The surface this nanobody covers is made of two stretches of β-strand, each preceded by a short helical turn, and it mixes acidic, small polar and hydrophobic side chains. It belongs to an SHSP (small heat shock protein) domain-containing protein from an unclassified Gemmatimonadota bacterium. All structures here are models, and every effect on binding comes from calculation rather than experiment.

Target sequence: MAHGRPVGFVASPKWKPPTDIYETAGEFVLHMDIAGMRAEDFSVEFADGILTISGERTPRREGKRHYHAMEVQVGPFERRFRVPVPVNPSSIHASYEHGFLEVRLTKIPDRRSGPQSVKVT

Starting nanobody: QVQLVESGGGLVQAGGSLRLSCAASRRTDNIYIMAWFRQAPGKEREFVAKINYVMDTITYGDSVKGRFTISRDNAEYLVYLQMDSLKPEDTAVYYCAASRRINLPPRDGRIDYWGQGTQVTVSS

This is the structural model for those sequences.
């Protein structure tokens, strides 16, 4: 009994948008495929070192359908990602273009790389 | 802890204009969205406008679109609401609001800080 869900009250399955997460020298970057949504259909939150993206992709409601394949995932989603490095929360930037959400956070610079290397004599 | 202070409310005749401003008392918080809401007597609080600083987007409520303009002063963490073509129906207490969420749907109730409000009265 690993899941703890009550019998008879099955929550709707949450789908998991495909996501790339990477760091550069200066940034932590999340790149998520949530095509077919508008910006008002999802939320982004950064708190306690956790980046949370949630929303709902609505199925098309028109008419009855006879599916030959049904692979496009719809419905609610929620993904949470721990940011493993210190970041400047005020530097956060986000864009949603061509169905991709990109979130960038600037890492806190190494304090030894700037003033220390210039001022040590 | 952020304190929001509204100003610029008052009495104005229908068809007139008024400009509200909102200043944050402190700069240190991760405020990503600034917004205006309003509440008329006996009605629910209504979304008016917001600026999302992270996504660089502006959104208006349907009842004010085309008449109100939200803007900000980058240097001062000030947000303004220019209200033109005012109607008696715009009479309400106007609240400045701020959110620490990076993206906020217009009807989302996740507002972290509220101002005390400023009265706007539009007479016939």
């Amino acid at each position: 009994m690993a899941h703890g869900r009550p019998v008879g009250f099955v929550a709707s399955p949450k789908w998991k948008p495909p996501t790339d997460i990477y760091e550069t020298a200066g940034e932590f970057v999340l790149h998520m495929d949530i095509a077919g949504m508008r910006a008002e259909d999802f939320s982004v939150e950064f708190a306690d070192g956790i980046l949370t993206i949630s929303g709902e992709r609505t199925p098309r409601r028109e008419g009855k359908r006879h599916y030959h394949a049904m692979e496009v995932q719809v419905g609610p989603f929620e993904r949470r990602f721990r940011v493993p490095v210190p970041v400047n929360p005020s530097s956060i930037h986000a864009s949603y273009e061509h169905g991709f959400l990109e979130v960038r956070l600037t890492k806190i610079p190494d304090r030894r790389s700037g003033p220390q290397s210039v001022k040590v004599t | 802890q952020v304190q929001l202070v509204e100003s610029g409310g008052g009495l104005v005749q229908a068809g007139g204009s008024l400009r509200l401003s909102c200043a944050a008392s402190r700069r240190t918080d991760n405020i990503y969205i600034m917004a205006w809401f309003r509440q008329a007597p006996g009605k629910e609080r209504e979304f008016v406008a917001k600026i999302n600083y992270v996504m660089d987007t502006i959104t208006y409520g349907d009842s004010v679109k085309g008449r109100f303009t939200i803007s900000r002063d980058n240097a001062e963490y000030l947000v303004y609401l220019q209200m033109d073509s005012l109607k008696p129906e715009d009479t309400a207490v106007y609240y400045c609001a701020a959110s620490r969420r990076i993206n906020l749907p217009p009807r989302d109730g996740r507002i972290d800080y509220w101002g005390q409000g400023t009265q706007v009265t539009v007479s016939s």

Numbering runs sequentially along each chain, not by an antibody scheme. Every mutation is in the nanobody, and each candidate is built on and compared with the running best, initially the starting design.

## Candidate 1: position 54

Val54Ala, in CDR2, is predicted to bind far better. The starting design cannot be placed reliably on the target, whereas this one settles with the backbone of Ala54 hydrogen-bonded to the target's His93 and to the backbone of its Ala94. A smaller side chain may ease that close approach between main chains. This becomes the running best.

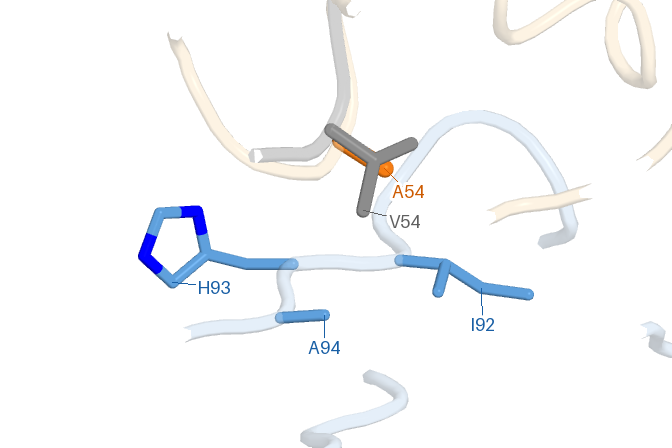
Val54Ala beside the target's Ile92, His93 and Ala94, with the old side chain gray, the new one orange and target residues blue. Throughout, dashed lines are the polar contacts of just the one model drawn; some don't hold up in repeat predictions, and the text doesn't count them.

## Candidate 2: positions 29, 55 and 101

Together, Asp29Trp, Met55Trp and Arg101Tyr make predicted binding far worse, and the model finds no convincing placement. Asp29 had lain against the target's Ser90, Met55 against its Ala94 and Ser95, and Arg101 had formed a salt bridge with its Glu45. Aromatic rings may crowd these sites, but no single mutation can be blamed.

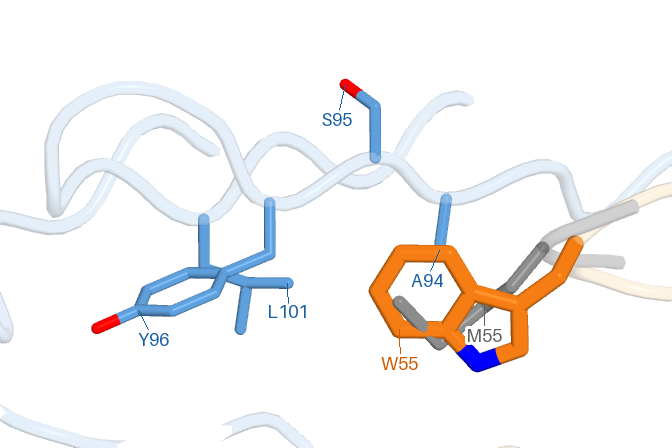
Met55Trp near the target's Ala94, Ser95 and Tyr96.

## Candidate 3: position 108

With Asp108Glu, in CDR3, the nanobody is predicted to bind better. Neither side chain makes lasting contact with the target, and the binder's Asp29 even loses its backbone hydrogen bond to the target's Ser90. The contacts do not explain the gain. Glu108 is carried forward.

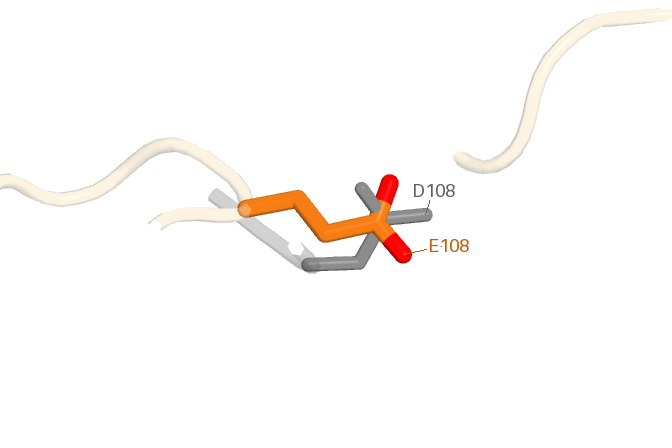
Asp108Glu, with no target residue near enough to draw.

## Candidate 4: position 53

Tyr53Arg leaves predicted binding about the same. The tyrosine has no consistent partner, while the arginine reaches the backbone of the target's Ser90 with a hydrogen bond. Such a bond may do little more than replace one to water. The running best keeps Tyr53.

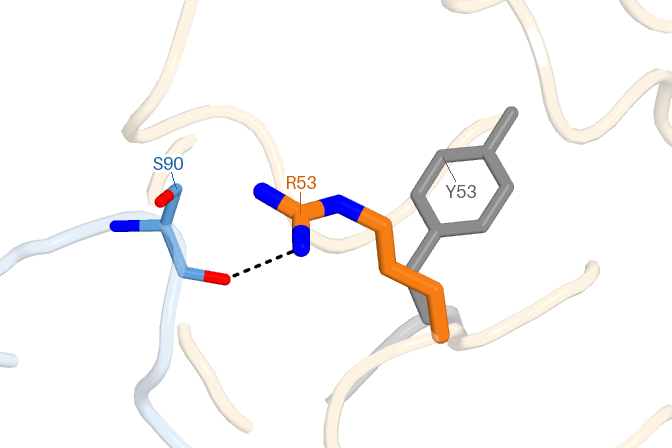
Tyr53Arg next to the target's Ser90.

## Candidate 5: positions 54, 103 and 110

The combination of Ala54Ser, Asn103Tyr and Arg110Asp is predicted to bind far worse, with no dependable binding mode. Asn103 had hydrogen-bonded to the backbones of the target's Ala39, Phe42 and Val44, an arrangement a tyrosine would struggle to copy. Asp110 also puts a negative charge where arginine had grazed the target's Glu45, and Ser54 alters the residue paired with its Ala94. Any of these could contribute.

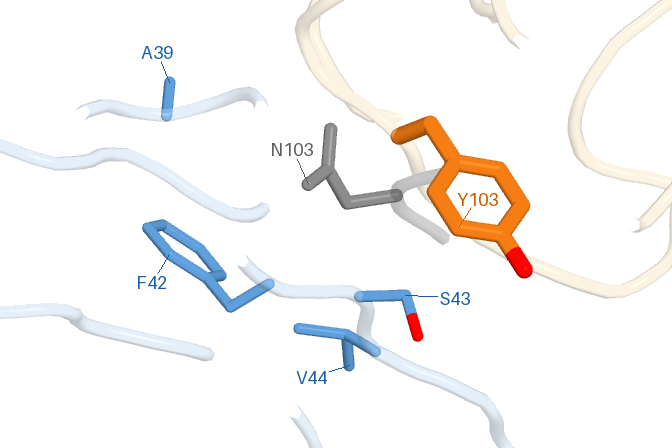
Asn103Tyr among the target's Ala39, Phe42, Ser43 and Val44.

## Candidate 6: positions 54, 103 and 104

Predicted binding is far worse with Ala54Pro, Asn103Asp and Leu104Asn, and the placement becomes uncertain. Proline lacks a backbone NH, which could disturb pairing with the target's Ala94. Aspartate has asparagine's shape but cannot donate side-chain hydrogen bonds to the target's carbonyls. Leu104 had only brushed the target's Phe42 and Ser43. The three effects cannot be separated.

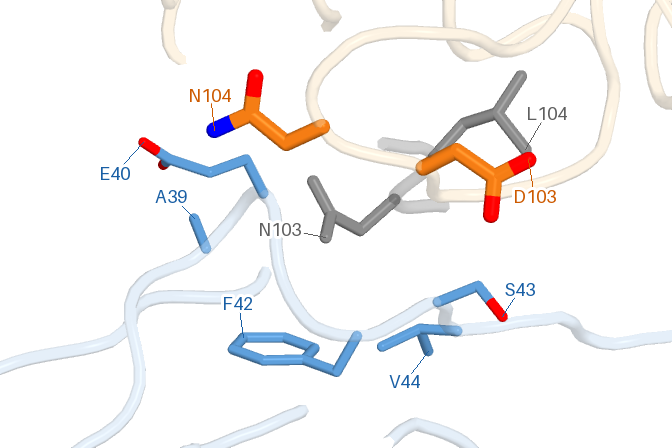
Asn103Asp and Leu104Asn, laid onto the earlier design's pose, near the target's Ala39, Phe42, Ser43 and Val44.

## Candidate 7: positions 54, 100 and 101

Ala54Val, Arg100His and Arg101Leu yield a nanobody predicted to bind far worse. Val54 keeps the backbone bond to the target's Ala94 and rests against its Ile92, His93 and Ala94, so valine can be accommodated. Position 100 has no regular partner before or after. Leu101 still touches the target's Glu45 but gives up the salt bridge, along with a hydrogen bond to its Ser43.

Elsewhere, the binder's Asn103 loses its hold on the target's Val44, and Pro105 leaves the target's Glu40. CDR3 seems to have loosened, though which mutation causes this is unclear.

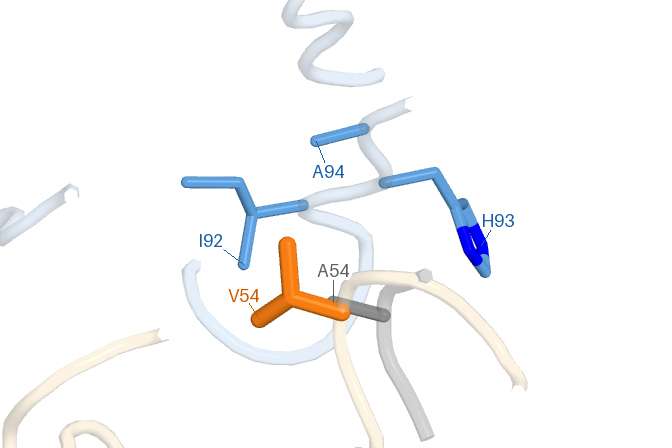
Ala54Val against the target's Ile92, His93 and Ala94.

## Candidate 8: position 104

Leu104Ile is predicted to bind worse. Leucine skims the target's Phe42 and Ser43, and isoleucine only Phe42, a thin basis for explaining the loss. Branching closer to the backbone may suit this version of the loop less well. Leu104 stays.

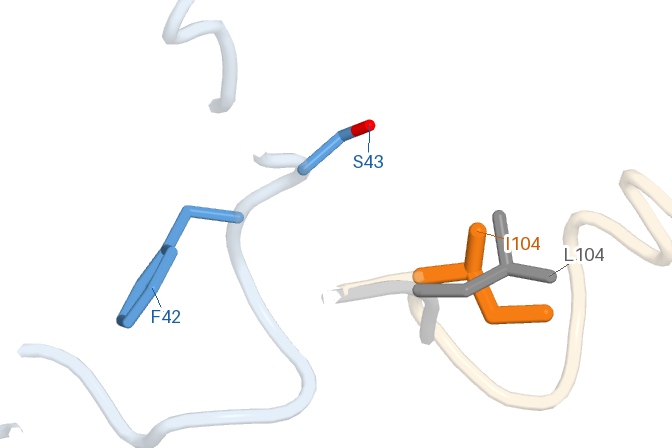
Leu104Ile by the target's Phe42 and Ser43.

## Candidate 9: position 103

The model has Asn103Arg binding far worse. Arginine keeps a hydrogen bond to the backbone of the target's Ala39 and lies against Ala39 and Phe42, but the bonds to Phe42 and Val44 are gone. The binder's Met55 also parts from the target's Ser95, and Pro105 from its Phe42. The long side chain probably cannot satisfy this backbone while keeping the loop close.

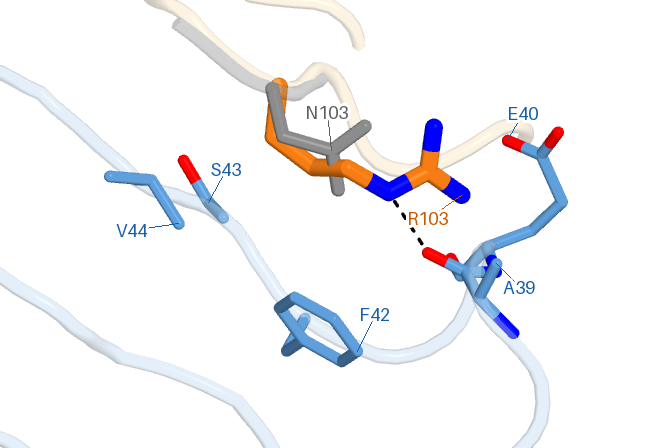
Asn103Arg beside the target's Ala39, Phe42 and Val44.

## Candidate 10: position 102

Ile102Gly is expected to bind far worse and leaves no well-defined complex. Ile102 pairs its backbone with the target's Val44 while its side chain nestles against Val44 and Ile92, linking the two stretches of the site. Glycine could still make the backbone bond, so lost hydrophobic contact and added flexibility are the likelier causes.

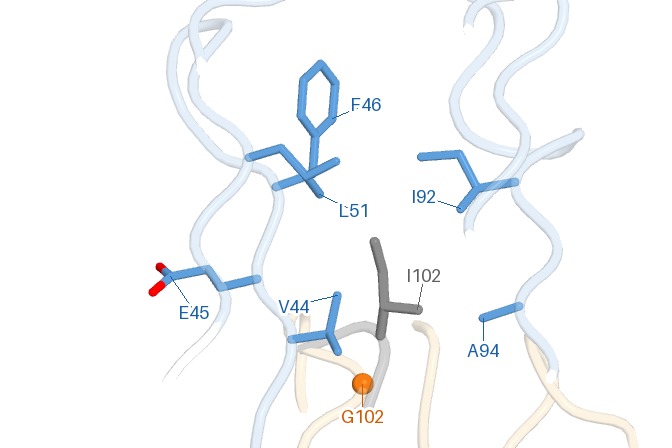
Ile102Gly, laid onto the earlier design's pose, near the target's Val44, Phe46, Leu51 and Ile92.

## Candidate 11: position 101

Arg101Lys makes no appreciable difference to predicted binding. Lysine preserves the contact and salt bridge with the target's Glu45 but drops the hydrogen bond to its Ser43, which therefore appears dispensable. The running best retains Arg101.

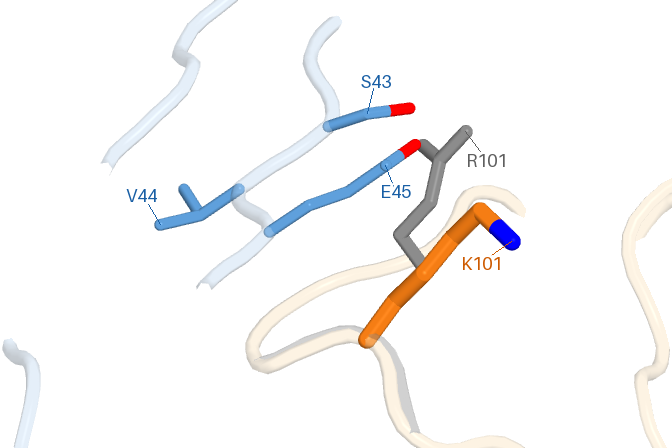
Arg101Lys alongside the target's Ser43, Val44 and Glu45.

## Candidate 12: position 103

On its own, Asn103Tyr is predicted to bind far worse, and the nanobody can no longer be placed with confidence. The ring is presumably too bulky for the spot where asparagine meets the backbone of the target's Ala39, Phe42 and Val44. This mutation alone would suffice to account for candidate 5.

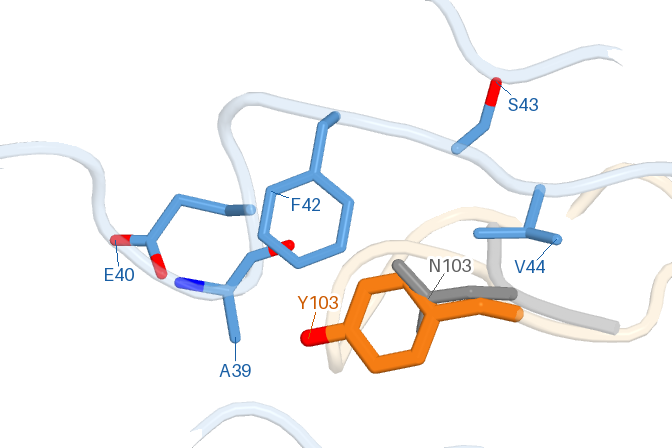
Asn103Tyr at the target's Ala39, Glu40, Phe42 and Val44.

## Candidate 13: positions 53, 101 and 104

Combining Tyr53Arg, Arg101Gly and Leu104Ile gives a design predicted to bind better. Arg53 again bonds to the backbone of the target's Ser90, and Ile104, like leucine, only grazes its Phe42 and Ser43. Gly101 gives up arginine's salt bridge and hydrogen bond, keeping just a faint touch on the target's Val44 and Glu45. Meanwhile the binder's Arg110 forms a salt bridge with Glu45.

Glycine may make room for Arg110 to take over. Singly, Tyr53Arg was neutral and Leu104Ile unfavorable in the predictions, but Arg101Gly is never tested alone, so the credit belongs to the set. All three enter the running best.

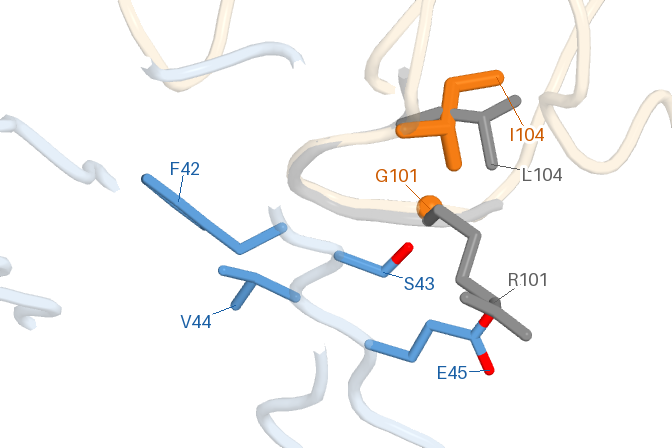
Arg101Gly and Leu104Ile along the target's Phe42, Ser43, Val44 and Glu45.

## Candidate 14: position 106

Pro106Gln is predicted to bind better. Proline simply rests against the target's Glu40, whereas Gln106 hydrogen-bonds to it through its own backbone. Replacing proline frees a backbone NH, so the benefit may owe more to that than to the glutamine side chain. The mutation is carried forward.

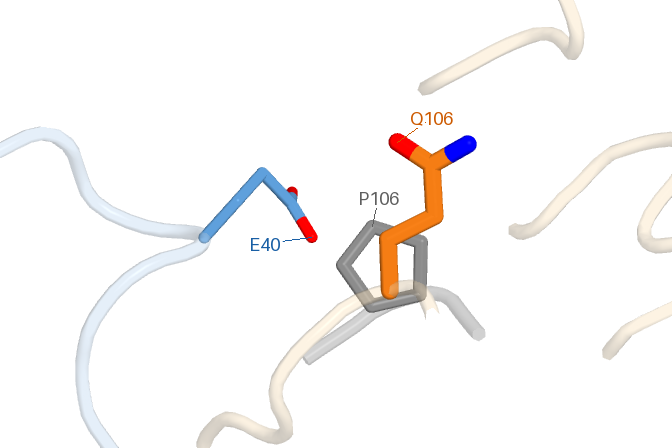
Pro106Gln next to the target's Glu40.

## Candidate 15: position 55

For Met55Gln, the prediction is far worse binding, without a trustworthy placement. Methionine lies across the target's Ala94 and Ser95. Glutamine is similar in length but polar, which suggests that this site needs a nonpolar surface as well as a suitable size. Met55 stays.

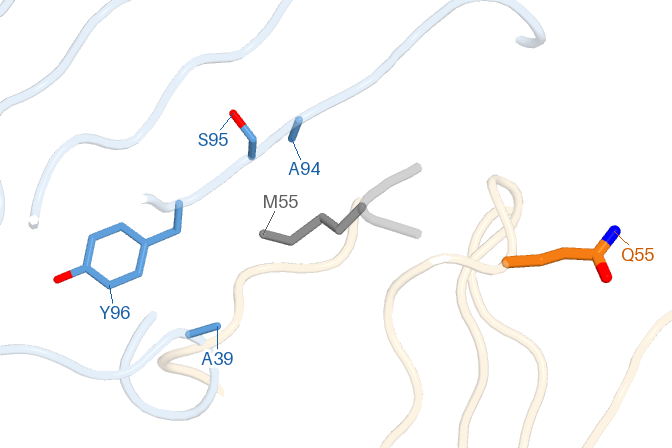
Met55Gln, laid onto the earlier design's pose, near the target's Ala94, Ser95 and Tyr96.

## Candidate 16: positions 55, 101 and 110

Met55Pro, Gly101Tyr and Arg110Tyr together are predicted to bind far worse, and no clear binding mode emerges. Proline cannot match methionine's reach over the target's Ala94 and Ser95. Tyr101 adds bulk beside its Val44 and Glu45, and Tyr110 removes the charge that paired with Glu45. Each is a plausible cause, and none is isolated.

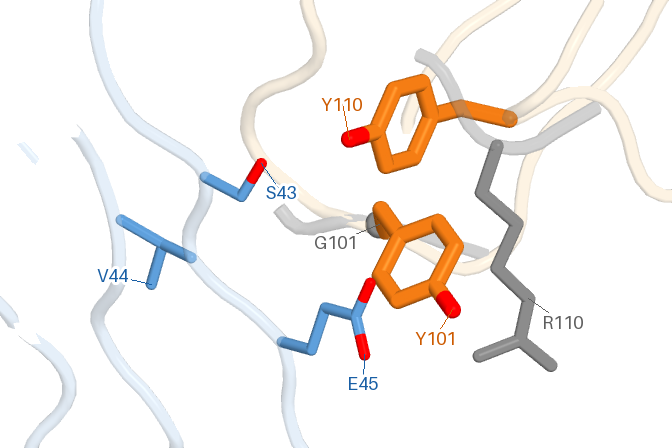
Gly101Tyr and Arg110Tyr, laid onto the earlier design's pose, by the target's Ser43, Val44 and Glu45.

## Candidate 17: position 103

With Asn103Lys, computed binding is far worse and the nanobody's position is unresolved. Lysine can donate hydrogen bonds, but it is long and charged, and probably cannot reproduce asparagine's compact fit to the backbone of the target's Ala39, Phe42 and Val44. Asn103 is retained.

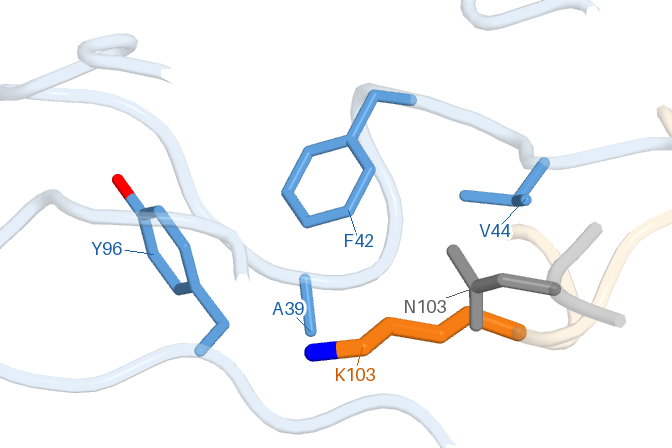
Asn103Lys near the target's Ala39, Phe42, Val44 and Tyr96.

## The resulting design

The best design overall is candidate 14, carrying Tyr53Arg, Val54Ala, Arg101Gly, Leu104Ile, Pro106Gln and Asp108Glu. It has a confidently modelled interface and is predicted to bind far better than the start.

Final nanobody: QVQLVESGGGLVQAGGSLRLSCAASRRTDNIYIMAWFRQAPGKEREFVAKINRAMDTITYGDSVKGRFTISRDNAEYLVYLQMDSLKPEDTAVYYCAASRGINIPQREGRIDYWGQGTQVTVSS

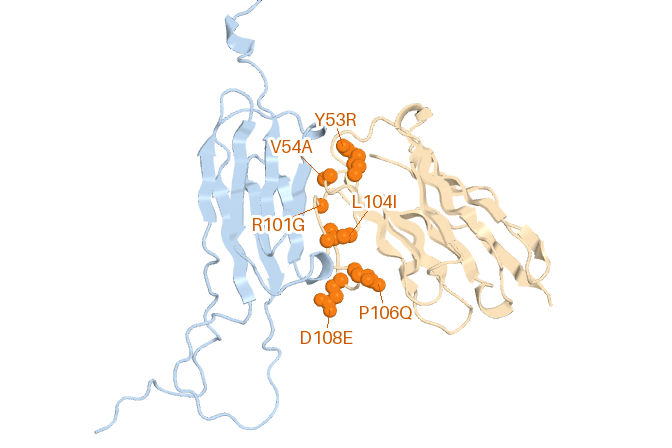
The whole final complex, with the target pale blue, the binder pale orange and side chains that differ from the start as orange spheres.

## What this target wants

The predictions favor a binder that pairs its backbone with both strands, CDR3 at the target's Val44 and CDR2 at its Ala94. In CDR3, they favor a hydrophobic side chain at 102, where isoleucine spans the target's Val44 and Ile92, and a short, neutral amide at 103, where asparagine bonds to exposed backbone. In CDR2, they favor a small alanine at 54 and a flexible, nonpolar methionine at 55.

Around this core, the favored design meets the target's acids with positive charges, Arg110 at Glu45 and Lys50 at Glu40. The partner for Glu45 can apparently come from either 101 or 110, and a residue other than proline at 106 offers Glu40 a backbone hydrogen bond. The binder's Asp29, Tyr32 and Arg53 cover the target's Pro89, Ser90 and Ile92, while Pro105 rests against its Phe42 and Ser43. Lys50, Tyr32 and Pro105 are never varied, so their importance is untested, and the preference for Glu108 remains unexplained.

The clearest things to avoid, by these predictions, are long or aromatic side chains at 103, glycine at 102 and polar glutamine at 55. Proline in CDR2 and leaving the target's Glu45 without a positive partner are also suspect, though both appear only alongside other mutations.